# A nanobody against Celeribacter acetaldehyde dehydrogenase

Our target was acetaldehyde dehydrogenase from Celeribacter: MPLDRVTMTDAARALLAEIVAEYGPVMFVQSGGCCDGSSPMCFKEGDYMIGARDIKLGEVEGAPVWISESLFEIWKHSQMILDAGPGNGAGFSLDTGRGACFLSRARVFTDEEWAEFEPTEA

The starting nanobody, numbered sequentially rather than by an antibody scheme, was: EVQLVESGGGLVQPGGSLTLSCAASGFTISNNDMAWYRQAPGKKRELVAYISDDGGMAYMDSVKGRFTISRDNAKNSVYLQMNSLRAEDTAVYYCAKIKGGPPSNDESYVDYWGQGTLVTVSS

Folding the sequences together gives this model.
Amino acid sequence: MPLDRVTMTDAARALLAEIVAEYGPVMFVQSGGCCDGSSPMCFKEGDYMIGARDIKLGEVEGAPVWISESLFEIWKHSQMILDAGPGNGAGFSLDTGRGACFLSRARVFTDEEWAEFEPTEA
Amino acid sequence: EVQLVESGGGLVQPGGSLTLSCAASGFTISNNDMAWYRQAPGKKRELVAYISDDGGMAYMDSVKGRFTISRDNAKNSVYLQMNSLRAEDTAVYYCAKIKGGPPSNDESYVDYWGQGTLVTVSS
Repeated sequence: MPLDRVTMTDAARALLAEIVAEYGPVMFVQSGGCCDGSSPMCFKEGDYMIGARDIKLGEVEGAPVWISESLFEIWKHSQMILDAGPGNGAGFSLDTGRGACFLSRARVFTDEEWAEFEPTEA
Repeated sequence: EVQLVESGGGLVQPGGSLTLSCAASGFTISNNDMAWYRQAPGKKRELVAYISDDGGMAYMDSVKGRFTISRDNAKNSVYLQMNSLRAEDTAVYYCAKIKGGPPSNDESYVDYWGQGTLVTVSS
């Protein structure tokens, strides 16, 4: 199977399903968080205006995942794993006030895995 | 020394427009997320608009379509264009440098604050 730059835990899939049922299609934005345990934002698709240097990292359950070019330089050697845990979410994010929030986990690619990627042009 | 200096606040009638400016010194905004917050009398300070280092933007629901955040990296400045102003927009507006986290009403994500500029929308 091709190796994805972003994946999702079952907990995050469950939270996402609740949000999509309530709000319709969504998008994820990793902004400001450099490392494991950071909180991505979850917006209705179109509610975050994508910047000229934002990069689409991939898709999870049909939702695009965006990251800034500067954060991509930090994240590019790691798989991003969208997870969910207890929390109140970021203030603009759709997970706010739900008792659970999304979390970005980082797993550094092995040398063999990294060799399978064509480097992104970003 | 990091400084954020807001300007452009004032008294305006409902439906009017103002442009707020934030001149940054002591760091370059080009590598930083920046935001505008506001605090109405007796209220908690709240996130109004956010701009990422790469130009991504988000807004609080009540200002979407009316407010526009922008940055000018060459002038080391951030702007907030406020159109169709309403009485509930009356507040002190603060420019903020974000410290490496997502934009949030939780102010622990803010690295530095400006002194604020007052916007009064009065009918």

Every structure and binding outcome here was predicted by computer, not measured.

## CDR2 and the surface around target Tyr48

The first round put lysine in place of Gly56, in the binder's CDR2, and the variant came out far behind in the prediction. The glycine had lain lightly against target residues Tyr48 to Gly51 and Asp54. With lysine, no reliable complex emerged, so we could only infer that a long side chain had no room there.

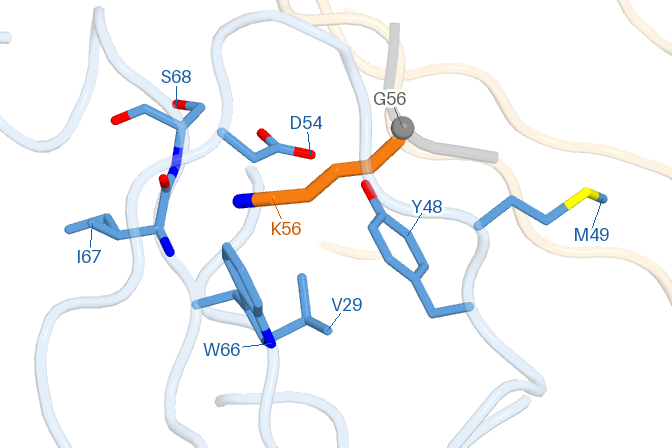
Lysine in place of Gly56, overlaid on the earlier pose near target Tyr48, Met49 and Asp54, with the old residue gray, the new orange and the target blue. Dashes in these pictures mark polar contacts in a single prediction; the text goes by what most predictions agree on, which may be fewer bonds.

Next came threonine in place of Tyr50 and leucine in place of Tyr59, both in CDR2. This was expected to be a much weaker binder. Tyr50 had hydrogen-bonded to target Ser31 and rested against target Tyr48, while Tyr59 only grazed target Met49 and Phe92. The variant could not be placed with confidence, and neither change could be blamed alone.

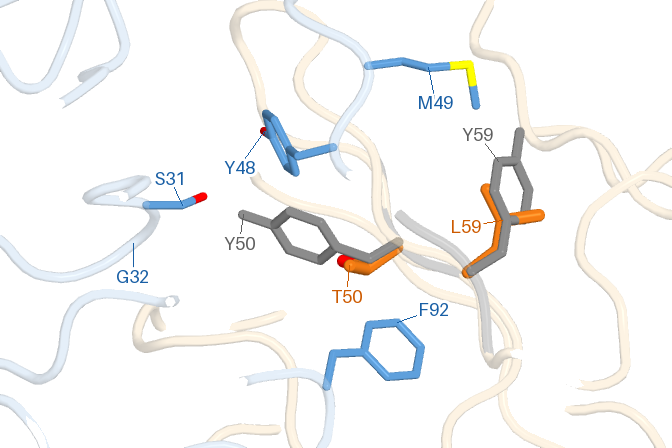
Threonine in place of Tyr50 and leucine in place of Tyr59, overlaid on the earlier pose near target Ser31, Tyr48, Met49 and Phe92.

Round three tried threonine in place of Gly56, which was predicted to destabilize the complex greatly. Again the binding geometry was uncertain. Even a small, neutral side chain had failed, suggesting that this spot needed glycine's tiny size or its backbone freedom.

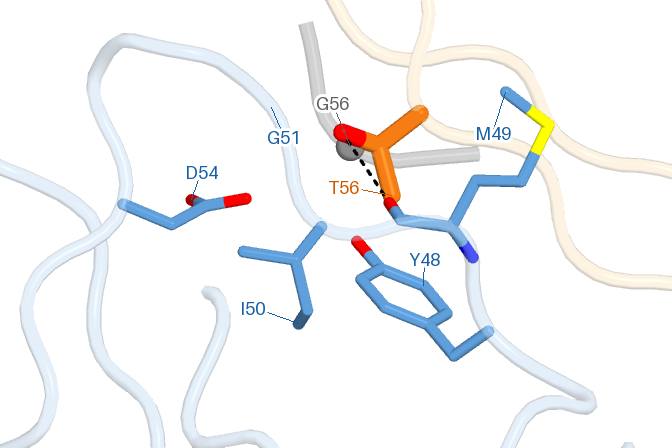
Threonine in place of Gly56, beside target Tyr48 to Gly51 and Asp54.

With isoleucine in place of Ala58, further along CDR2, the design came out ahead. Alanine had touched target Phe43, Tyr48 and Phe92. Isoleucine kept those neighbors and reached target Asp47, probably filling the aromatic hollow more completely.

Elsewhere, the binder's Asp54 gained hydrogen bonds to target Arg53 and Ser68, and its Pro103 gained a backbone hydrogen bond to target Phe92, although its Tyr50 lost its contacts. This became the running best.

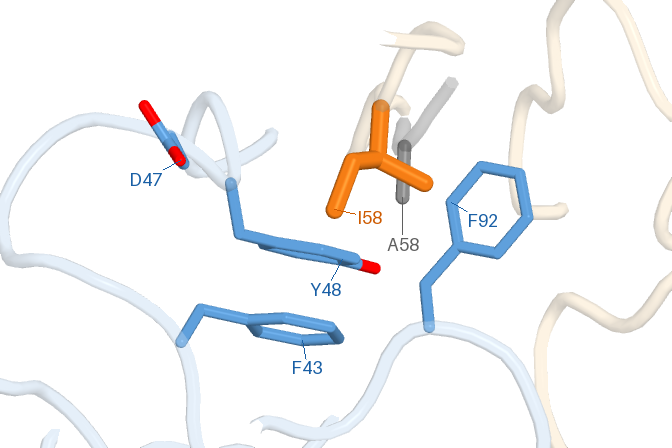
Isoleucine in place of Ala58, among target Phe43, Asp47, Tyr48 and Phe92.

Round five combined aspartate in place of Ser52, in CDR2, with leucine in place of Pro102, in CDR3. The pair was expected to hurt. The aspartate hydrogen-bonded to target Tyr48, which serine had only brushed, but it brought negative charge near the target's Asp54. Leucine kept proline's contact with target Met41 and lost target Ala90. The binder's Asp54 also gave up its new hydrogen bonds, so repulsion, poorer packing or lost bonding could each have contributed.

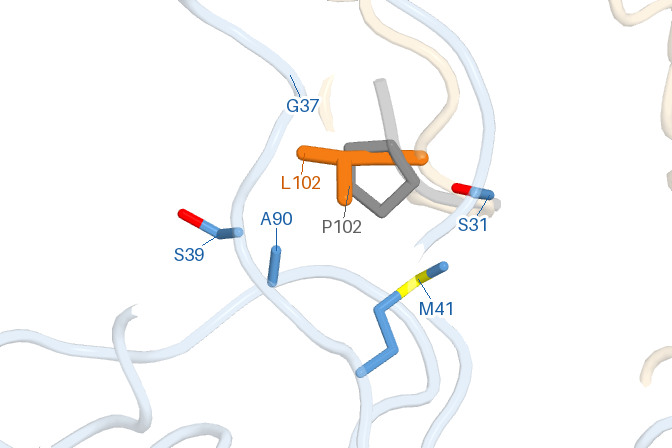
Leucine in place of Pro102, near target Ser39, Met41 and Ala90.

Isoleucine in place of Met57, in CDR2, came out far behind the running best. Methionine had lain against target Met49, with their backbones hydrogen-bonded. The variant gave no trustworthy structure, but branching so close to the main chain may have disturbed that pairing.

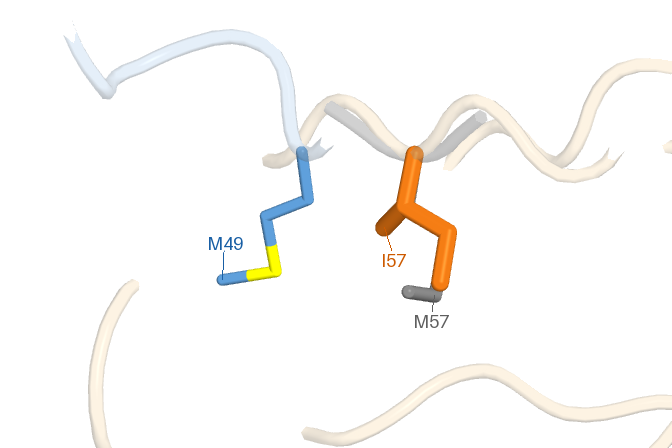
Isoleucine in place of Met57, overlaid on the earlier pose beside target Met49.

Then we had glutamine in place of Gly55, also in CDR2, and it was predicted to destabilize the complex. Glycine had skimmed target Met49, Ile50 and Gly51, and glutamine added no firm contact. Next door, the binder's Asp54 lost its backbone bond to target Arg53 and its hold on target Ser68, as though the turn had been nudged out of position.

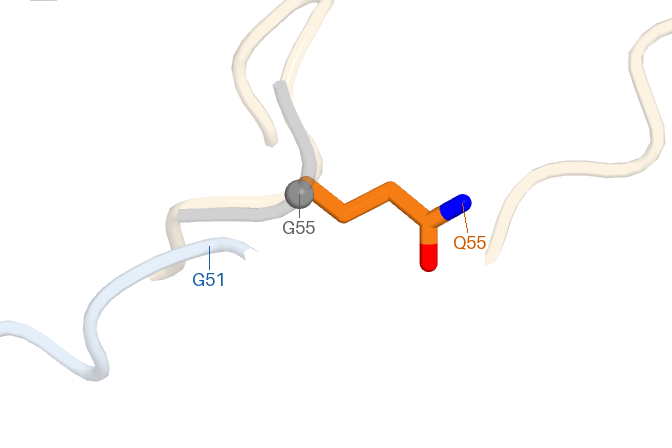
Glutamine in place of Gly55, beside target Gly51.

## CDR2 and CDR3 around target Met41 and Ala90

Round eight placed tyrosine in place of Ser104, in CDR3, giving what was expected to be a weaker binder. Serine had only just reached target Gly91, whereas tyrosine leaned on target Ala90. But backbone hydrogen bonds disappeared between binder Pro103 and target Phe92, and between binder Asp54 and target Arg53. The new contact apparently cost more than it returned.

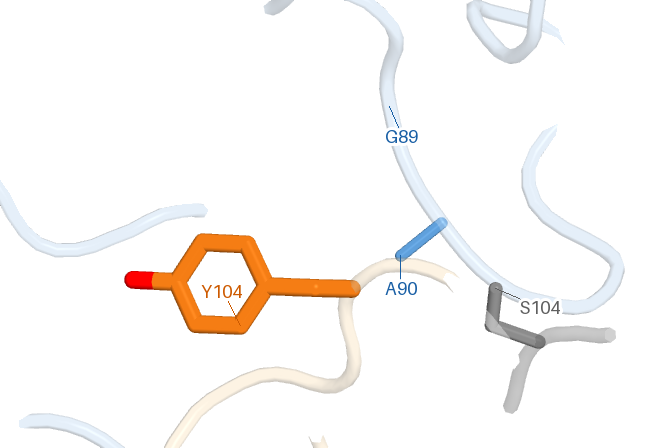
Tyrosine in place of Ser104, near target Gly89 and Ala90, with the old binder overlaid on the new pose.

What about phenylalanine in place of Ser52? That change was predicted to stabilize the complex. Where serine had hardly met target Tyr48, the ring settled against target Ser31, Gly32, Met41 and Tyr48. The binder's Asp54 lost its salt bridge to target Arg53 and its hydrogen bonds to target Ser68 and Glu69, but the added packing seemed to outweigh that. Phe52 joined Ile58 in the running best.

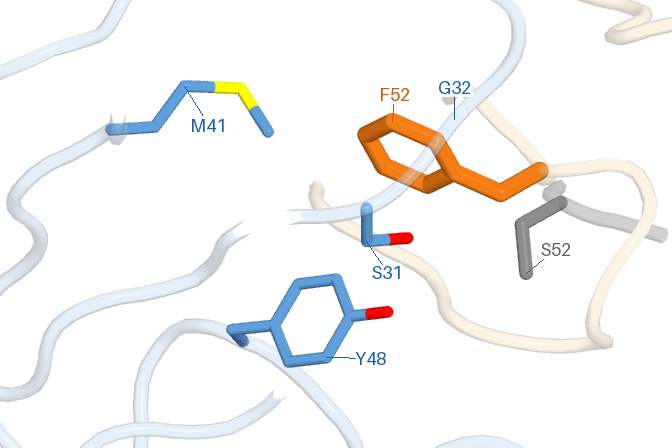
Phenylalanine in place of Ser52, among target Ser31, Gly32, Met41 and Tyr48.

Round ten paired isoleucine in place of the binder's Asp54 with tyrosine in place of Pro103, and it came out behind in the prediction. Aspartate had contacted target Arg53 and Ser68, but isoleucine sat against target Ser31 instead. Tyrosine kept proline's contact with target Met41 and its backbone bond to target Phe92, and it also reached target Ser31 and Gly32.

The whole binder shifted, and its Asp53 lost a hydrogen bond to target Arg53. Letting go of that polar edge may have been the cost, though the two changes were not separated.

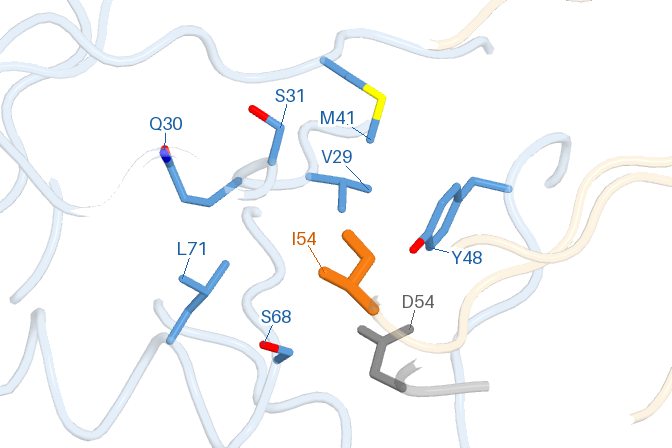
Isoleucine in place of binder Asp54, near target Ser31, Met41, Tyr48 and Ser68.

Alanine in place of Asp33, in CDR1, arrived with valine in place of Ile58. Together they were expected to hurt. Alanine gave up a faint contact with target Gly32 and Gly33. Isoleucine had by now been resting on target Phe43 and Asp47, while valine touched target Phe43, Tyr48 and Phe92. The binder's Met60 came off target Phe92, and its Asp54 lost the backbone bond to target Arg53. Either change could have been responsible.

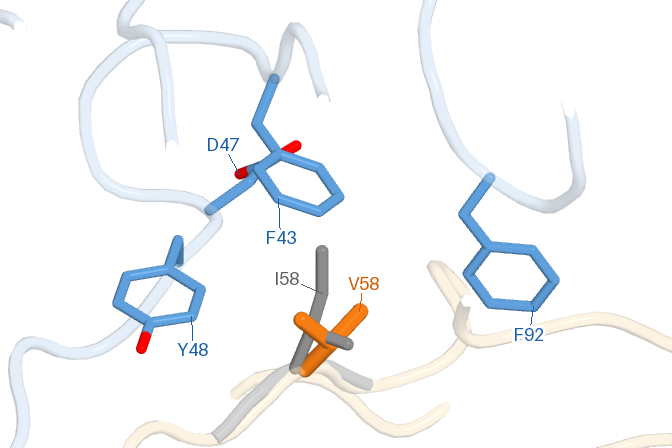
Valine in place of Ile58, among target Phe43, Asp47, Tyr48 and Phe92.

Round twelve brought histidine in place of the binder's Asp54 and arginine in place of Pro102. This design was expected to be a stronger binder. Histidine preserved the contacts with target Arg53 and Ser68, and it hydrogen-bonded to the target's Asp54, where like charges had faced each other before.

Arginine kept proline's packing against target Met41 and Ala90, and it added hydrogen bonds to target Ser39 and the backbone of target Pro40 and Ala90. Its long stem could pack while its tip reached polar partners. Both changes made chemical sense, and they entered the running best together, with neither earning sole credit.

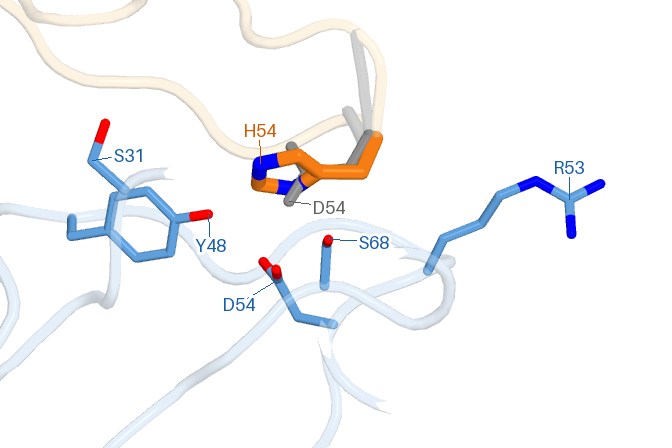
Histidine in place of binder Asp54, near target Arg53, Asp54 and Ser68.

## CDR3 and the loop carrying target Phe92

Leucine in place of Pro103 was predicted to destabilize the complex severely. Proline had rested on target Phe92 and shared a backbone hydrogen bond with it, while leucine merely brushed target Ser39 and Ala90. The binder moved, its His54 lost the backbone bond to target Arg53, and its Arg102 left target Met41. The disturbance thus seemed to reach both loops.

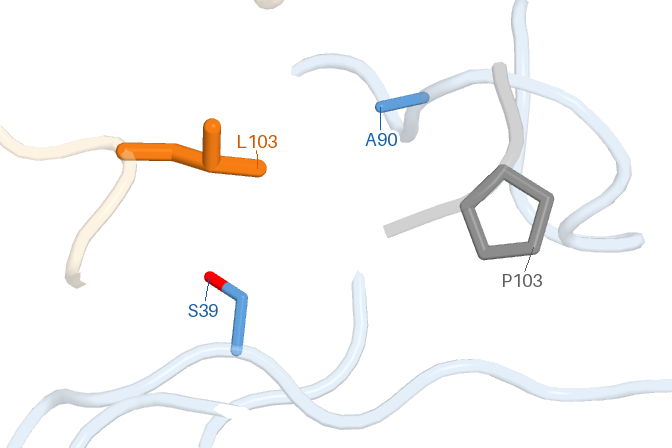
Leucine in place of Pro103, near target Ser39 and Ala90, with the old binder overlaid on the new pose.

Tyrosine in place of Pro103, this time alone, came out about level in the prediction. It too lost the contacts with target Phe92, and it only grazed target Ala90. Here, though, the binder stayed put, its Tyr50 met target Phe92, and its Phe52 and His54 picked up target Ser31. Those gains may have compensated, so proline was evidently not the only workable residue. The running best kept it nonetheless.

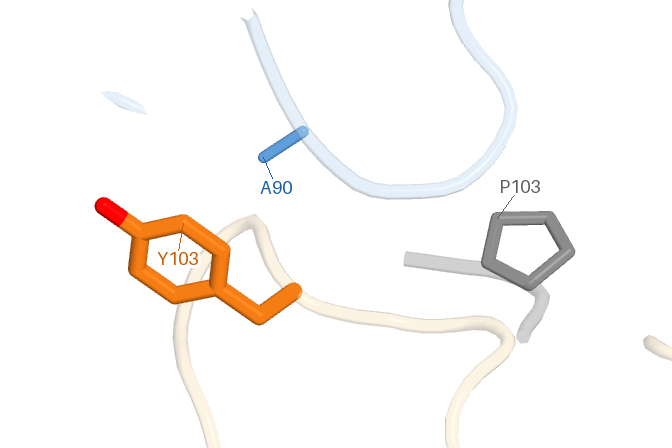
Tyrosine in place of Pro103, near target Ala90, with the old binder overlaid on the new pose.

## The periphery and the patch around target Ser31

Round fifteen introduced aspartate in place of Asn31, in CDR1, and valine in place of Ile98, in CDR3. The pair was expected to help. Neither position held a steady contact with the target before or after, so the contacts did not explain the gain. Both changes were carried into the running best.

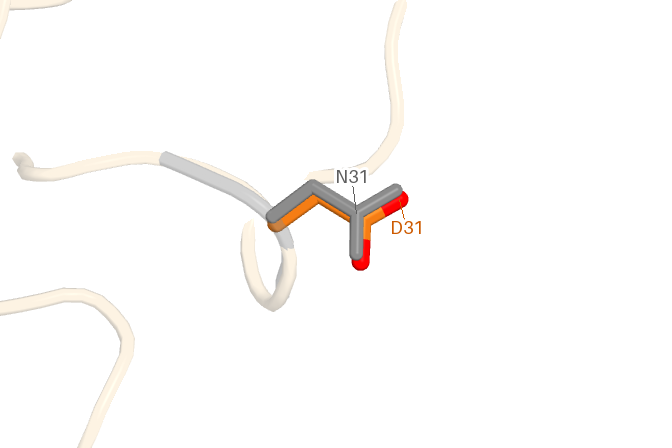
Aspartate in place of Asn31, with no target residue near enough to be drawn.

With tyrosine in place of Phe52, the design came out behind in the prediction. The ring still met target Ser31 and Tyr48 but no longer target Met41, while the binder's Ile58 regained target Tyr48. The added hydroxyl probably moved the ring off its nonpolar seat.

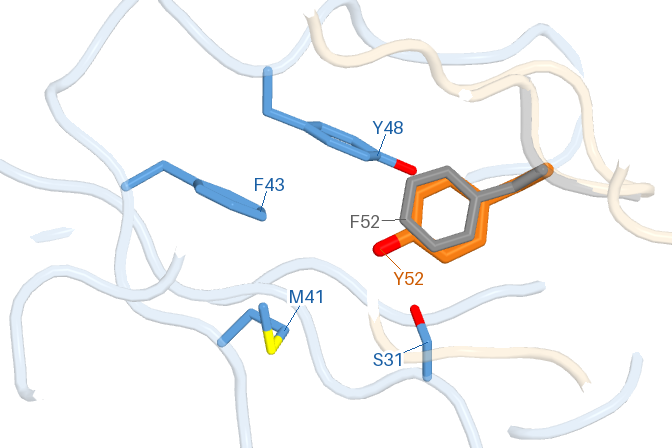
Tyrosine in place of Phe52, among target Ser31, Met41, Phe43 and Tyr48.

## The interface as a whole

The best design overall came from round fifteen: EVQLVESGGGLVQPGGSLTLSCAASGFTISDNDMAWYRQAPGKKRELVAYIFDHGGMIYMDSVKGRFTISRDNAKNSVYLQMNSLRAEDTAVYYCAKVKGGRPSNDESYVDYWGQGTLVTVSS

It carried Asp31, Phe52, His54, Ile58, Val98 and Arg102, and it came out far ahead of the start, with a confidently predicted interface.

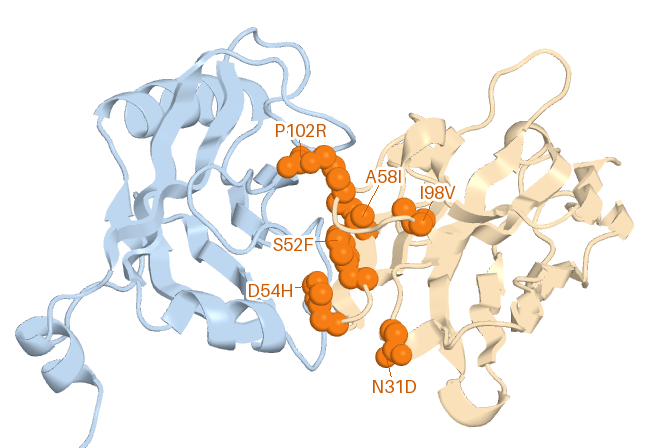
The final complex, with the target pale blue, the binder pale orange and the side chains that differ from the start as orange spheres.

So what did this target want? In CDR2, the predictions favored phenylalanine at 52, against target Ser31, Met41 and Tyr48, and isoleucine at 58, against target Phe43 and Asp47. They favored keeping glycines at 55 and 56, and methionine at 57 paired with target Met49.

They also favored a pair of hydrogen-bond donors, tested only together: histidine at 54, facing target Arg53 and Asp54, and arginine at 102, reaching the backbone of target Ser39, Pro40 and Ala90. The binder's Pro103 and its framework residues Leu47 and Met60 gathered around target Phe92, while its Lys64 formed a salt bridge with target Asp47. Those framework positions were never varied.

The predictions disfavored the side chains tried at the two glycines, isoleucine at 57, leucine at 103, and tyrosine at 52 or 104. Less directly, they argued against negative charge near the target's Asp54. Several variants that fell behind had also lost the backbone bond from position 54 to target Arg53, which suggested that it was worth protecting whenever new contacts were added.